# Fitting an antibody Fv to a bacterial thiamine-binding domain protein

The surface this Fv covers is made of neighbouring helices, a short loop and the strand that follows it, with hydrophobic side chains set among charged ones. The target is a bacterial thiamine-binding protein domain-containing protein.

Target sequence: MSAVLDFSIFPLDKGVSLSAYVARAIRIVKESGLPYVFSPMSTSVEGEWDEVLALVTRCKDELAKDCDRIHVAIRVDWRDGPGGRLSAKVKSVEEKL

Starting Fv: VH: QVQLVQSGAEVKKPGSSVKVSCKASGGSLFVLNTSWVRQAPGQGLEWMGWINLILGKANYAQKFQGRVIITADESSNTAYMELNSLKSEDTAVYYCAKRQYEDDDDDDEIDYIQGLIWGQGTMVTVSS VL: DIVLTQTPLSLPVSLGDQASISCRSSQSFDDEEGILSFHWYLQKPGQSPKLLIYKASDRASGVPDRFSGSGSGTDFTLKISRVEAEDLGVYFCSQYVQYYYITFGAGTKLELK

Every structure and binding effect here is a computed prediction, and nothing has been measured. Numbering is sequential along each chain.

At the start, heavy-chain I54 sits among target I28, E31, S32, L55 and R58, while heavy-chain L55 rests against target L34 and E51. CDR-H3 reaches target K30, E31 and V37. Each variant is made from the best design so far and compared with it.

## CDR-L1 and the heavy-chain loops

If the binder takes on light-chain E33F, its engagement with the target will likely be preserved. The glutamate only grazes target G84 and the phenylalanine finds no lasting partner, so this position seems peripheral. The starting design stays.

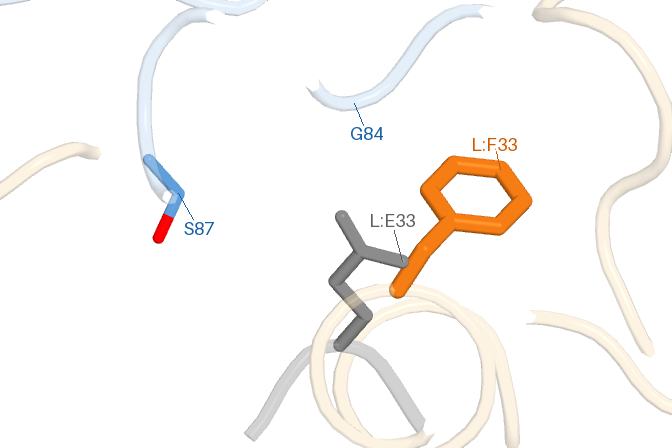
Light-chain E33F near target G84 and S87, with the old side chain gray, the new one orange and target residues blue. Each close-up shows one of several predicted models, with close polar atoms joined by dashes; the text counts only contacts that most of the models share.

Once heavy-chain V31R and Y112H and light-chain E32Q and E33D are introduced, the binder is predicted to be weaker. No reliable placement emerges. Only the valine had a firm contact, with target E31. Arginine might seem a natural partner for that acid, but this combination offers no support for the idea.

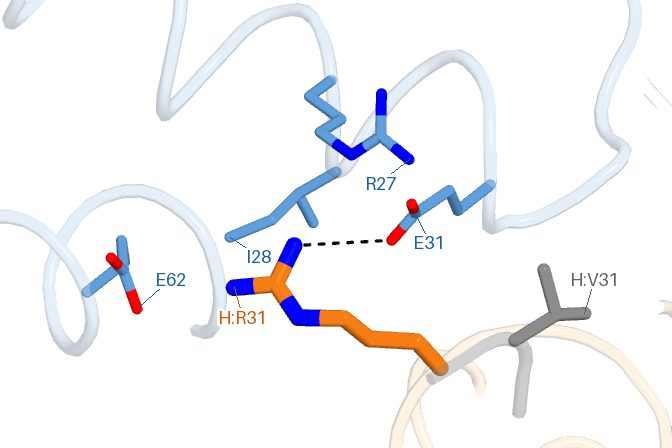
Heavy-chain V31R with target R27, I28, E31 and E62.

Against the target, the form with heavy-chain L55M and D111Y and light-chain E32I and E33D is predicted to perform far worse. Its docking is uncertain. It removes the salt bridge from D111 to target K30 and alters the leucine beside target L34, and either could matter.

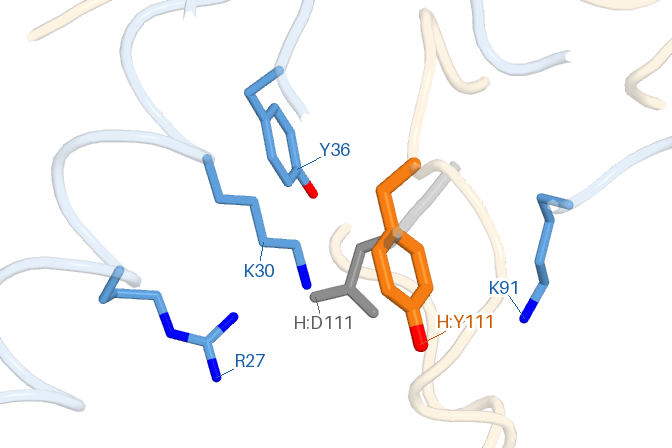
Heavy-chain D111Y, laid onto the earlier design's pose, with target R27, K30, Y36 and K91.

## The CDR-H2 tip and heavy-chain position 112

With heavy-chain I54V, L55F and Y112F, engagement will likely be severely impaired. The model cannot settle on a complex. Both hydrophobic residues at the CDR-H2 tip change shape together, so staying greasy may not be enough.

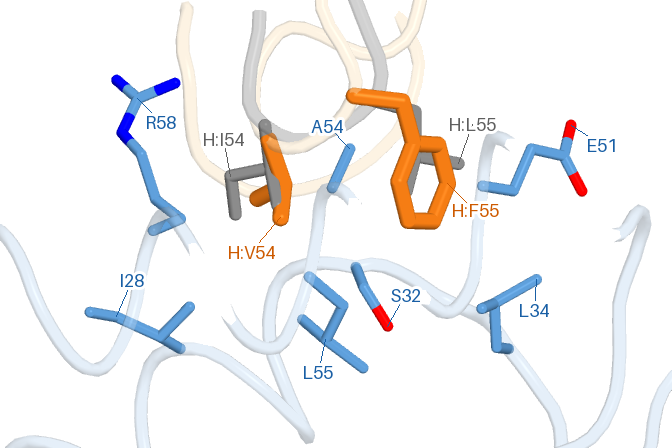
Heavy-chain I54V and L55F with target I28, L34, E51, L55 and R58.

Once heavy-chain I54T is introduced alone, the binder becomes much weaker in the prediction, with no dependable pose. Threonine keeps the branching of isoleucine but is shorter and carries a hydroxyl. It probably fills the space between target I28 and L55 poorly.

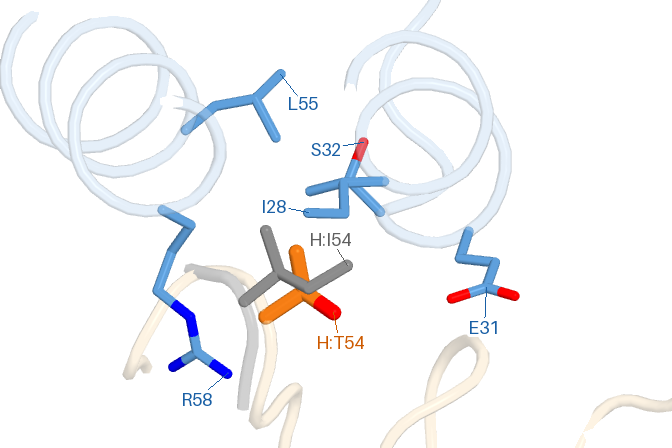
Heavy-chain I54T with target I28, E31, S32, L55 and R58.

The form with heavy-chain L53N, I54P, I110V and Y112W is expected to perform far worse. Again the docking is unresolved. Proline removes the isoleucine side chain and constrains the loop, a plausible cause, though the residue against target V37 also shrinks.

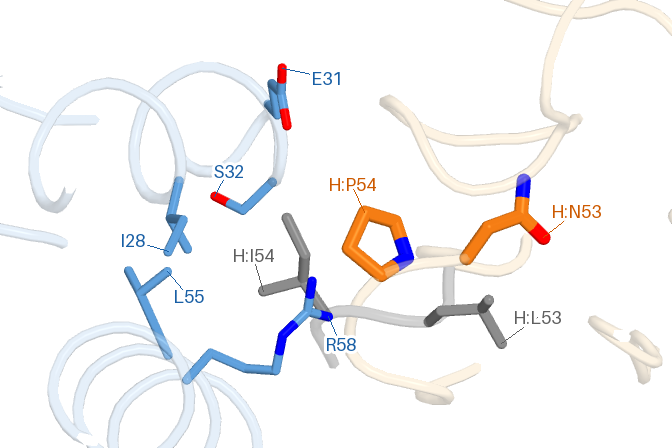
Heavy-chain I54P and L53N with target I28, E31, S32, L55 and R58.

If the binder takes on heavy-chain L29Y, L55H and Y112Q, engagement will likely be impaired. The histidine leaves target L34 and E51 and merely brushes D50 and A54, while the tyrosine finds no stable partner. The Fv shifts: heavy-chain I54 loses target I28 and E31, and heavy-chain N52 loses its hydrogen bond to the target S32 backbone. New contacts elsewhere apparently fail to compensate.

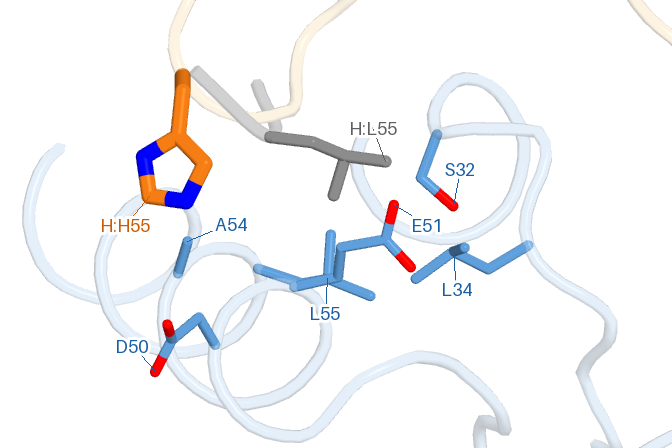
Heavy-chain L55H with target L34, D50, E51 and A54.

Once heavy-chain Y112N is introduced, the binder is predicted to be tighter. Neither side chain contacts the target consistently, so the effect is presumably indirect, perhaps through the shape of CDR-H3. The pose adjusts, and light-chain Y99 now meets target L34 and hydrogen-bonds to E51. Y112N is carried forward.

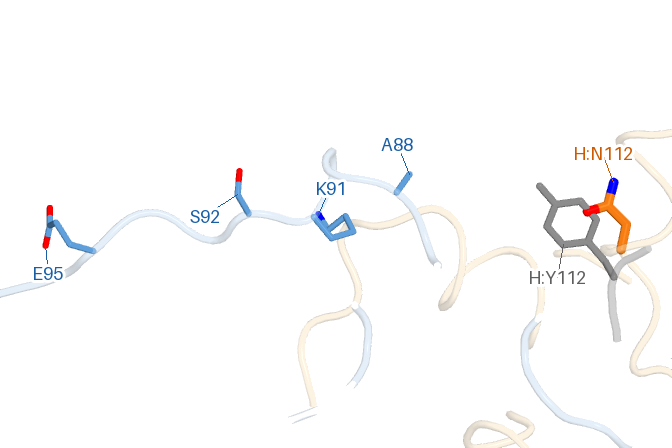
Heavy-chain Y112N with target A88, K91, S92 and E95.

The heavy-chain L55I form is modelled as far worse than this new best design. No trustworthy pose remains. Isoleucine matches leucine in size but branches closer to the backbone, which suggests that the site against target L34 and E51 selects for shape.

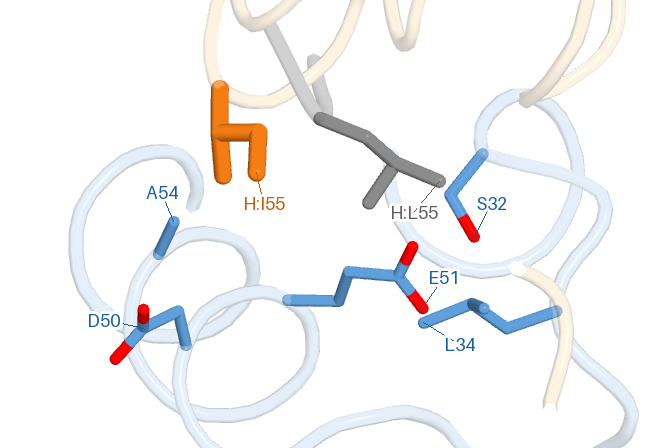
Heavy-chain L55I with target S32, L34, E51 and A54.

If the binder takes on heavy-chain I54Q, engagement will likely be badly impaired. The complex is again ill-defined. A flexible amide might suit target E31 or R58, but it seems a poor replacement for a compact hydrocarbon against target I28 and L55.

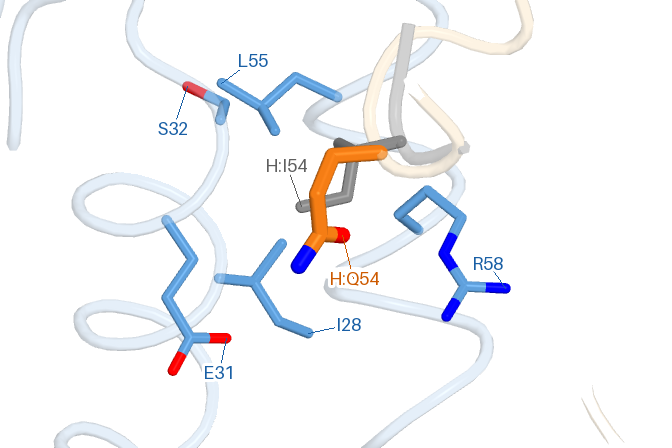
Heavy-chain I54Q with target I28, E31, S32, L55 and R58.

## The K30 helix and the adjoining strand

Once heavy-chain K98R, Y101L and D103G are introduced, predicted binding is weaker. Leucine keeps the contacts with target K30 and E31, but arginine fails to reproduce the lysine's salt bridge to E31. The pose moves, costing heavy-chain N33 its hydrogen bond to the target E31 backbone and heavy-chain I54 its contact with target L55. The lost bridge is a reasonable suspect, though it is not tested alone.

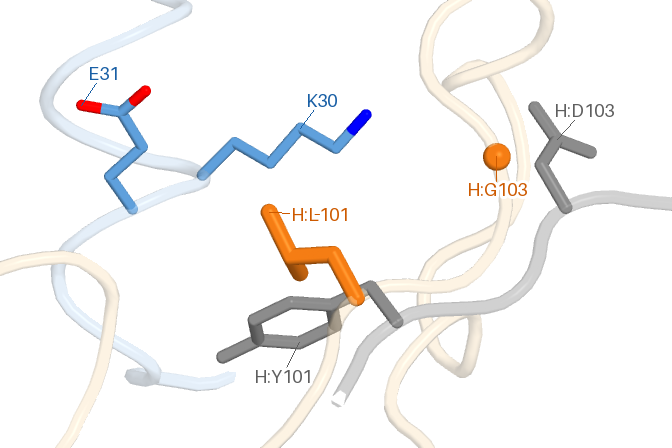
Heavy-chain Y101L and D103G with target K30 and E31, the old binder laid onto the new pose.

The heavy-chain F30D form is predicted to perform on a par with the best design so far. It gives up the ring's contact with target R27 and puts an acid near E31. That sounds costly, so the contacts don't explain the result. F30 stays.

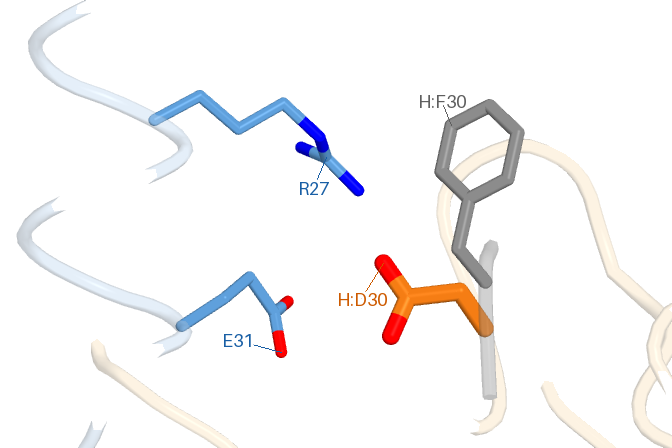
Heavy-chain F30D with target R27 and E31.

If the binder takes on heavy-chain L29Y, G56R, E109R and I110G, engagement will likely be enhanced. The tyrosine lies against target R27, I28 and E31, where leucine only skimmed R27. R56 reaches target A54, and R109 lies along target V37.

G110 trades a side-chain contact with target Y36 for a backbone-to-backbone hydrogen bond, and heavy-chain D108 gains a similar bond with target F38. This resembles strand pairing, which glycine's flexibility may permit. All four substitutions are kept, and none can be credited separately. L29Y made no such contacts in its earlier combination, so context matters.

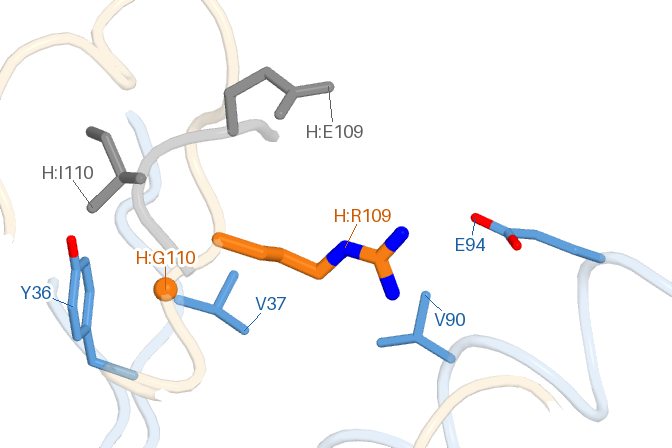
Heavy-chain I110G and E109R with target Y36, V37, V90 and E94, the old binder laid onto the new pose.

Once heavy-chain E102S is introduced, the binder is predicted to be neither tighter nor weaker. The glutamate had no regular partner, and the serine adds a backbone hydrogen bond to target K30. That bond brings no evident benefit, and E102 stays.

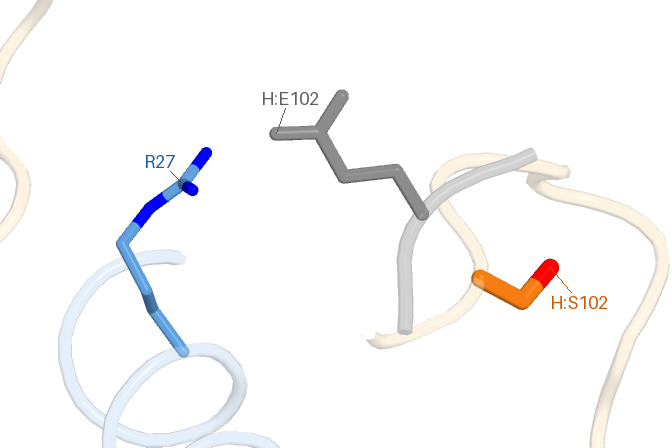
Heavy-chain E102S with target R27.

## Across the helices, loop and strand

The heavy-chain L55W form is computed to perform far worse. Tryptophan still touches target L34 and E51, but heavy-chain Y29 and I54 lose target E31, and heavy-chain R56 loses target A54. The large ring seems to hold its own place at its neighbours' expense.

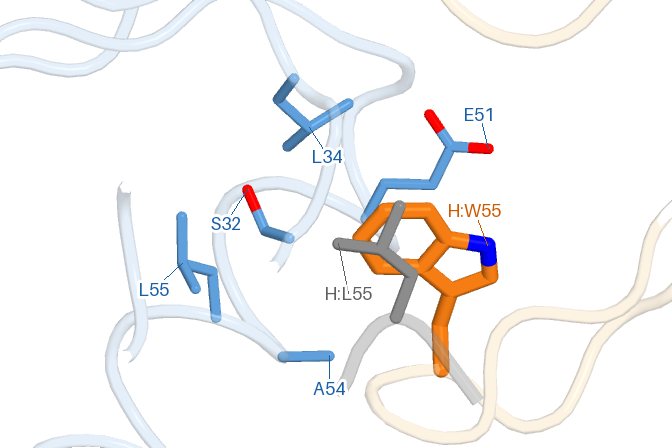
Heavy-chain L55W with target S32, L34, E51, A54 and L55.

With heavy-chain R99Y, D108E and N112D, engagement will likely be impaired. Tyrosine loses the arginine's contact and hydrogen bond with target G33. E108 keeps the backbone bond to target F38 but no longer nestles against it. D112 makes no lasting contact, although an indirect effect is possible at that position.

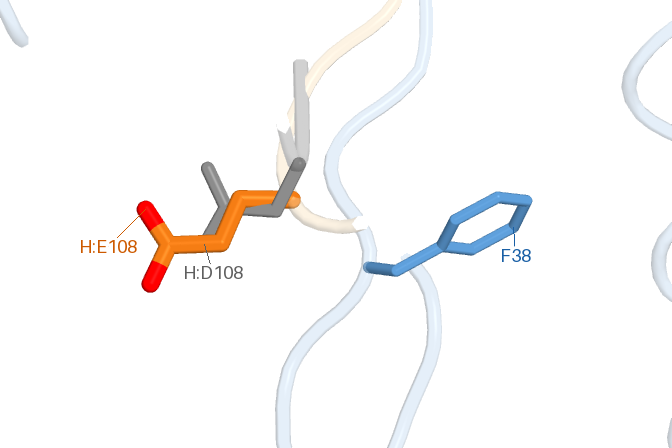
Heavy-chain D108E with target F38.

Once heavy-chain Y29F, N52V and D108E and light-chain E32Q are introduced, the binder is expected to be much weaker. It has no convincing placement. Valine cannot make the asparagine's side-chain hydrogen bond to target S32, and glutamine cannot keep the salt bridge that light-chain E32 now forms with target K91. Position 29 also loses its hydroxyl, so the cause stays open.

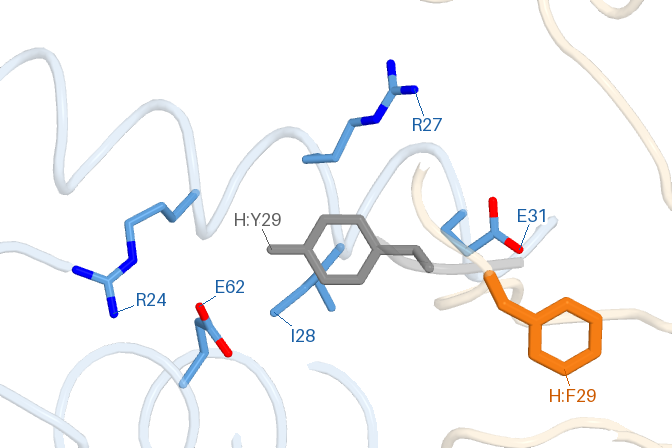
Heavy-chain Y29F, laid onto the earlier design's pose, with target R27, I28, E31 and E62.

The form with heavy-chain S28P and Y101V and light-chain Y99R is predicted to perform better. Valine keeps contact with target K30 and E31 but gives up the tyrosine's hydrogen bonds to R27 and E31. The light-chain arginine leaves target L34 and E51, and heavy-chain R99 loses its bond to target G33. Meanwhile, heavy-chain Y29 exchanges target E31 for E62.

With so much lost, the contacts don't readily explain the gain. P28 makes no steady contact but might stiffen CDR-H1. All three substitutions are kept.

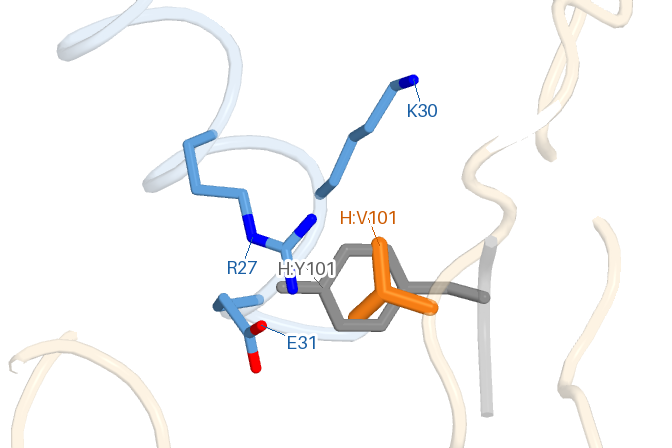
Heavy-chain Y101V with target R27, K30 and E31.

## What this surface wants

That last variant is the best overall, with a confidently modelled interface and far better predicted binding than the start. It carries heavy-chain S28P, L29Y, G56R, Y101V, E109R, I110G and Y112N, plus light-chain Y99R.

Final Fv: VH: QVQLVQSGAEVKKPGSSVKVSCKASGGPYFVLNTSWVRQAPGQGLEWMGWINLILRKANYAQKFQGRVIITADESSNTAYMELNSLKSEDTAVYYCAKRQVEDDDDDDRGDNIQGLIWGQGTMVTVSS VL: DIVLTQTPLSLPVSLGDQASISCRSSQSFDDEEGILSFHWYLQKPGQSPKLLIYKASDRASGVPDRFSGSGSGTDFTLKISRVEAEDLGVYFCSQYVQRYYITFGAGTKLELK

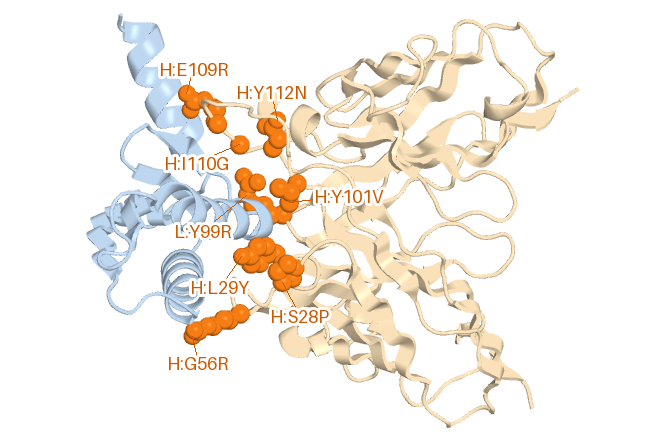
The final complex, with the target pale blue, the binder pale orange and side chains that differ from the start as orange spheres.

Above all, the predictions favor a precisely shaped hydrophobic CDR-H2 tip: heavy-chain I54 between target I28 and L55, and heavy-chain L55 against target L34. Every variant altering either fares worse. Single substitutions argue against polar residues at 54, and against isoleucine or tryptophan at 55.

Around that tip, the favored design keeps heavy-chain N33 and N52 bonded to the target backbone. Complementary charges pair heavy-chain K57, E74 and K98 with target E51, R58 and E31, respectively, and light-chain E32 with target K91. None of these is tested alone.

The predictions also favor asparagine over tyrosine at heavy-chain 112. In combination, they favor heavy-chain Y29 reaching target R27, I28 and E62, and a long R109 beside a flexible G110 along the target strand. Heavy-chain 30 and 102 and light-chain 33 tolerate the changes tried. What to avoid is reshaping the CDR-H2 tip, even conservatively, or chasing an extra contact that displaces the ones around it.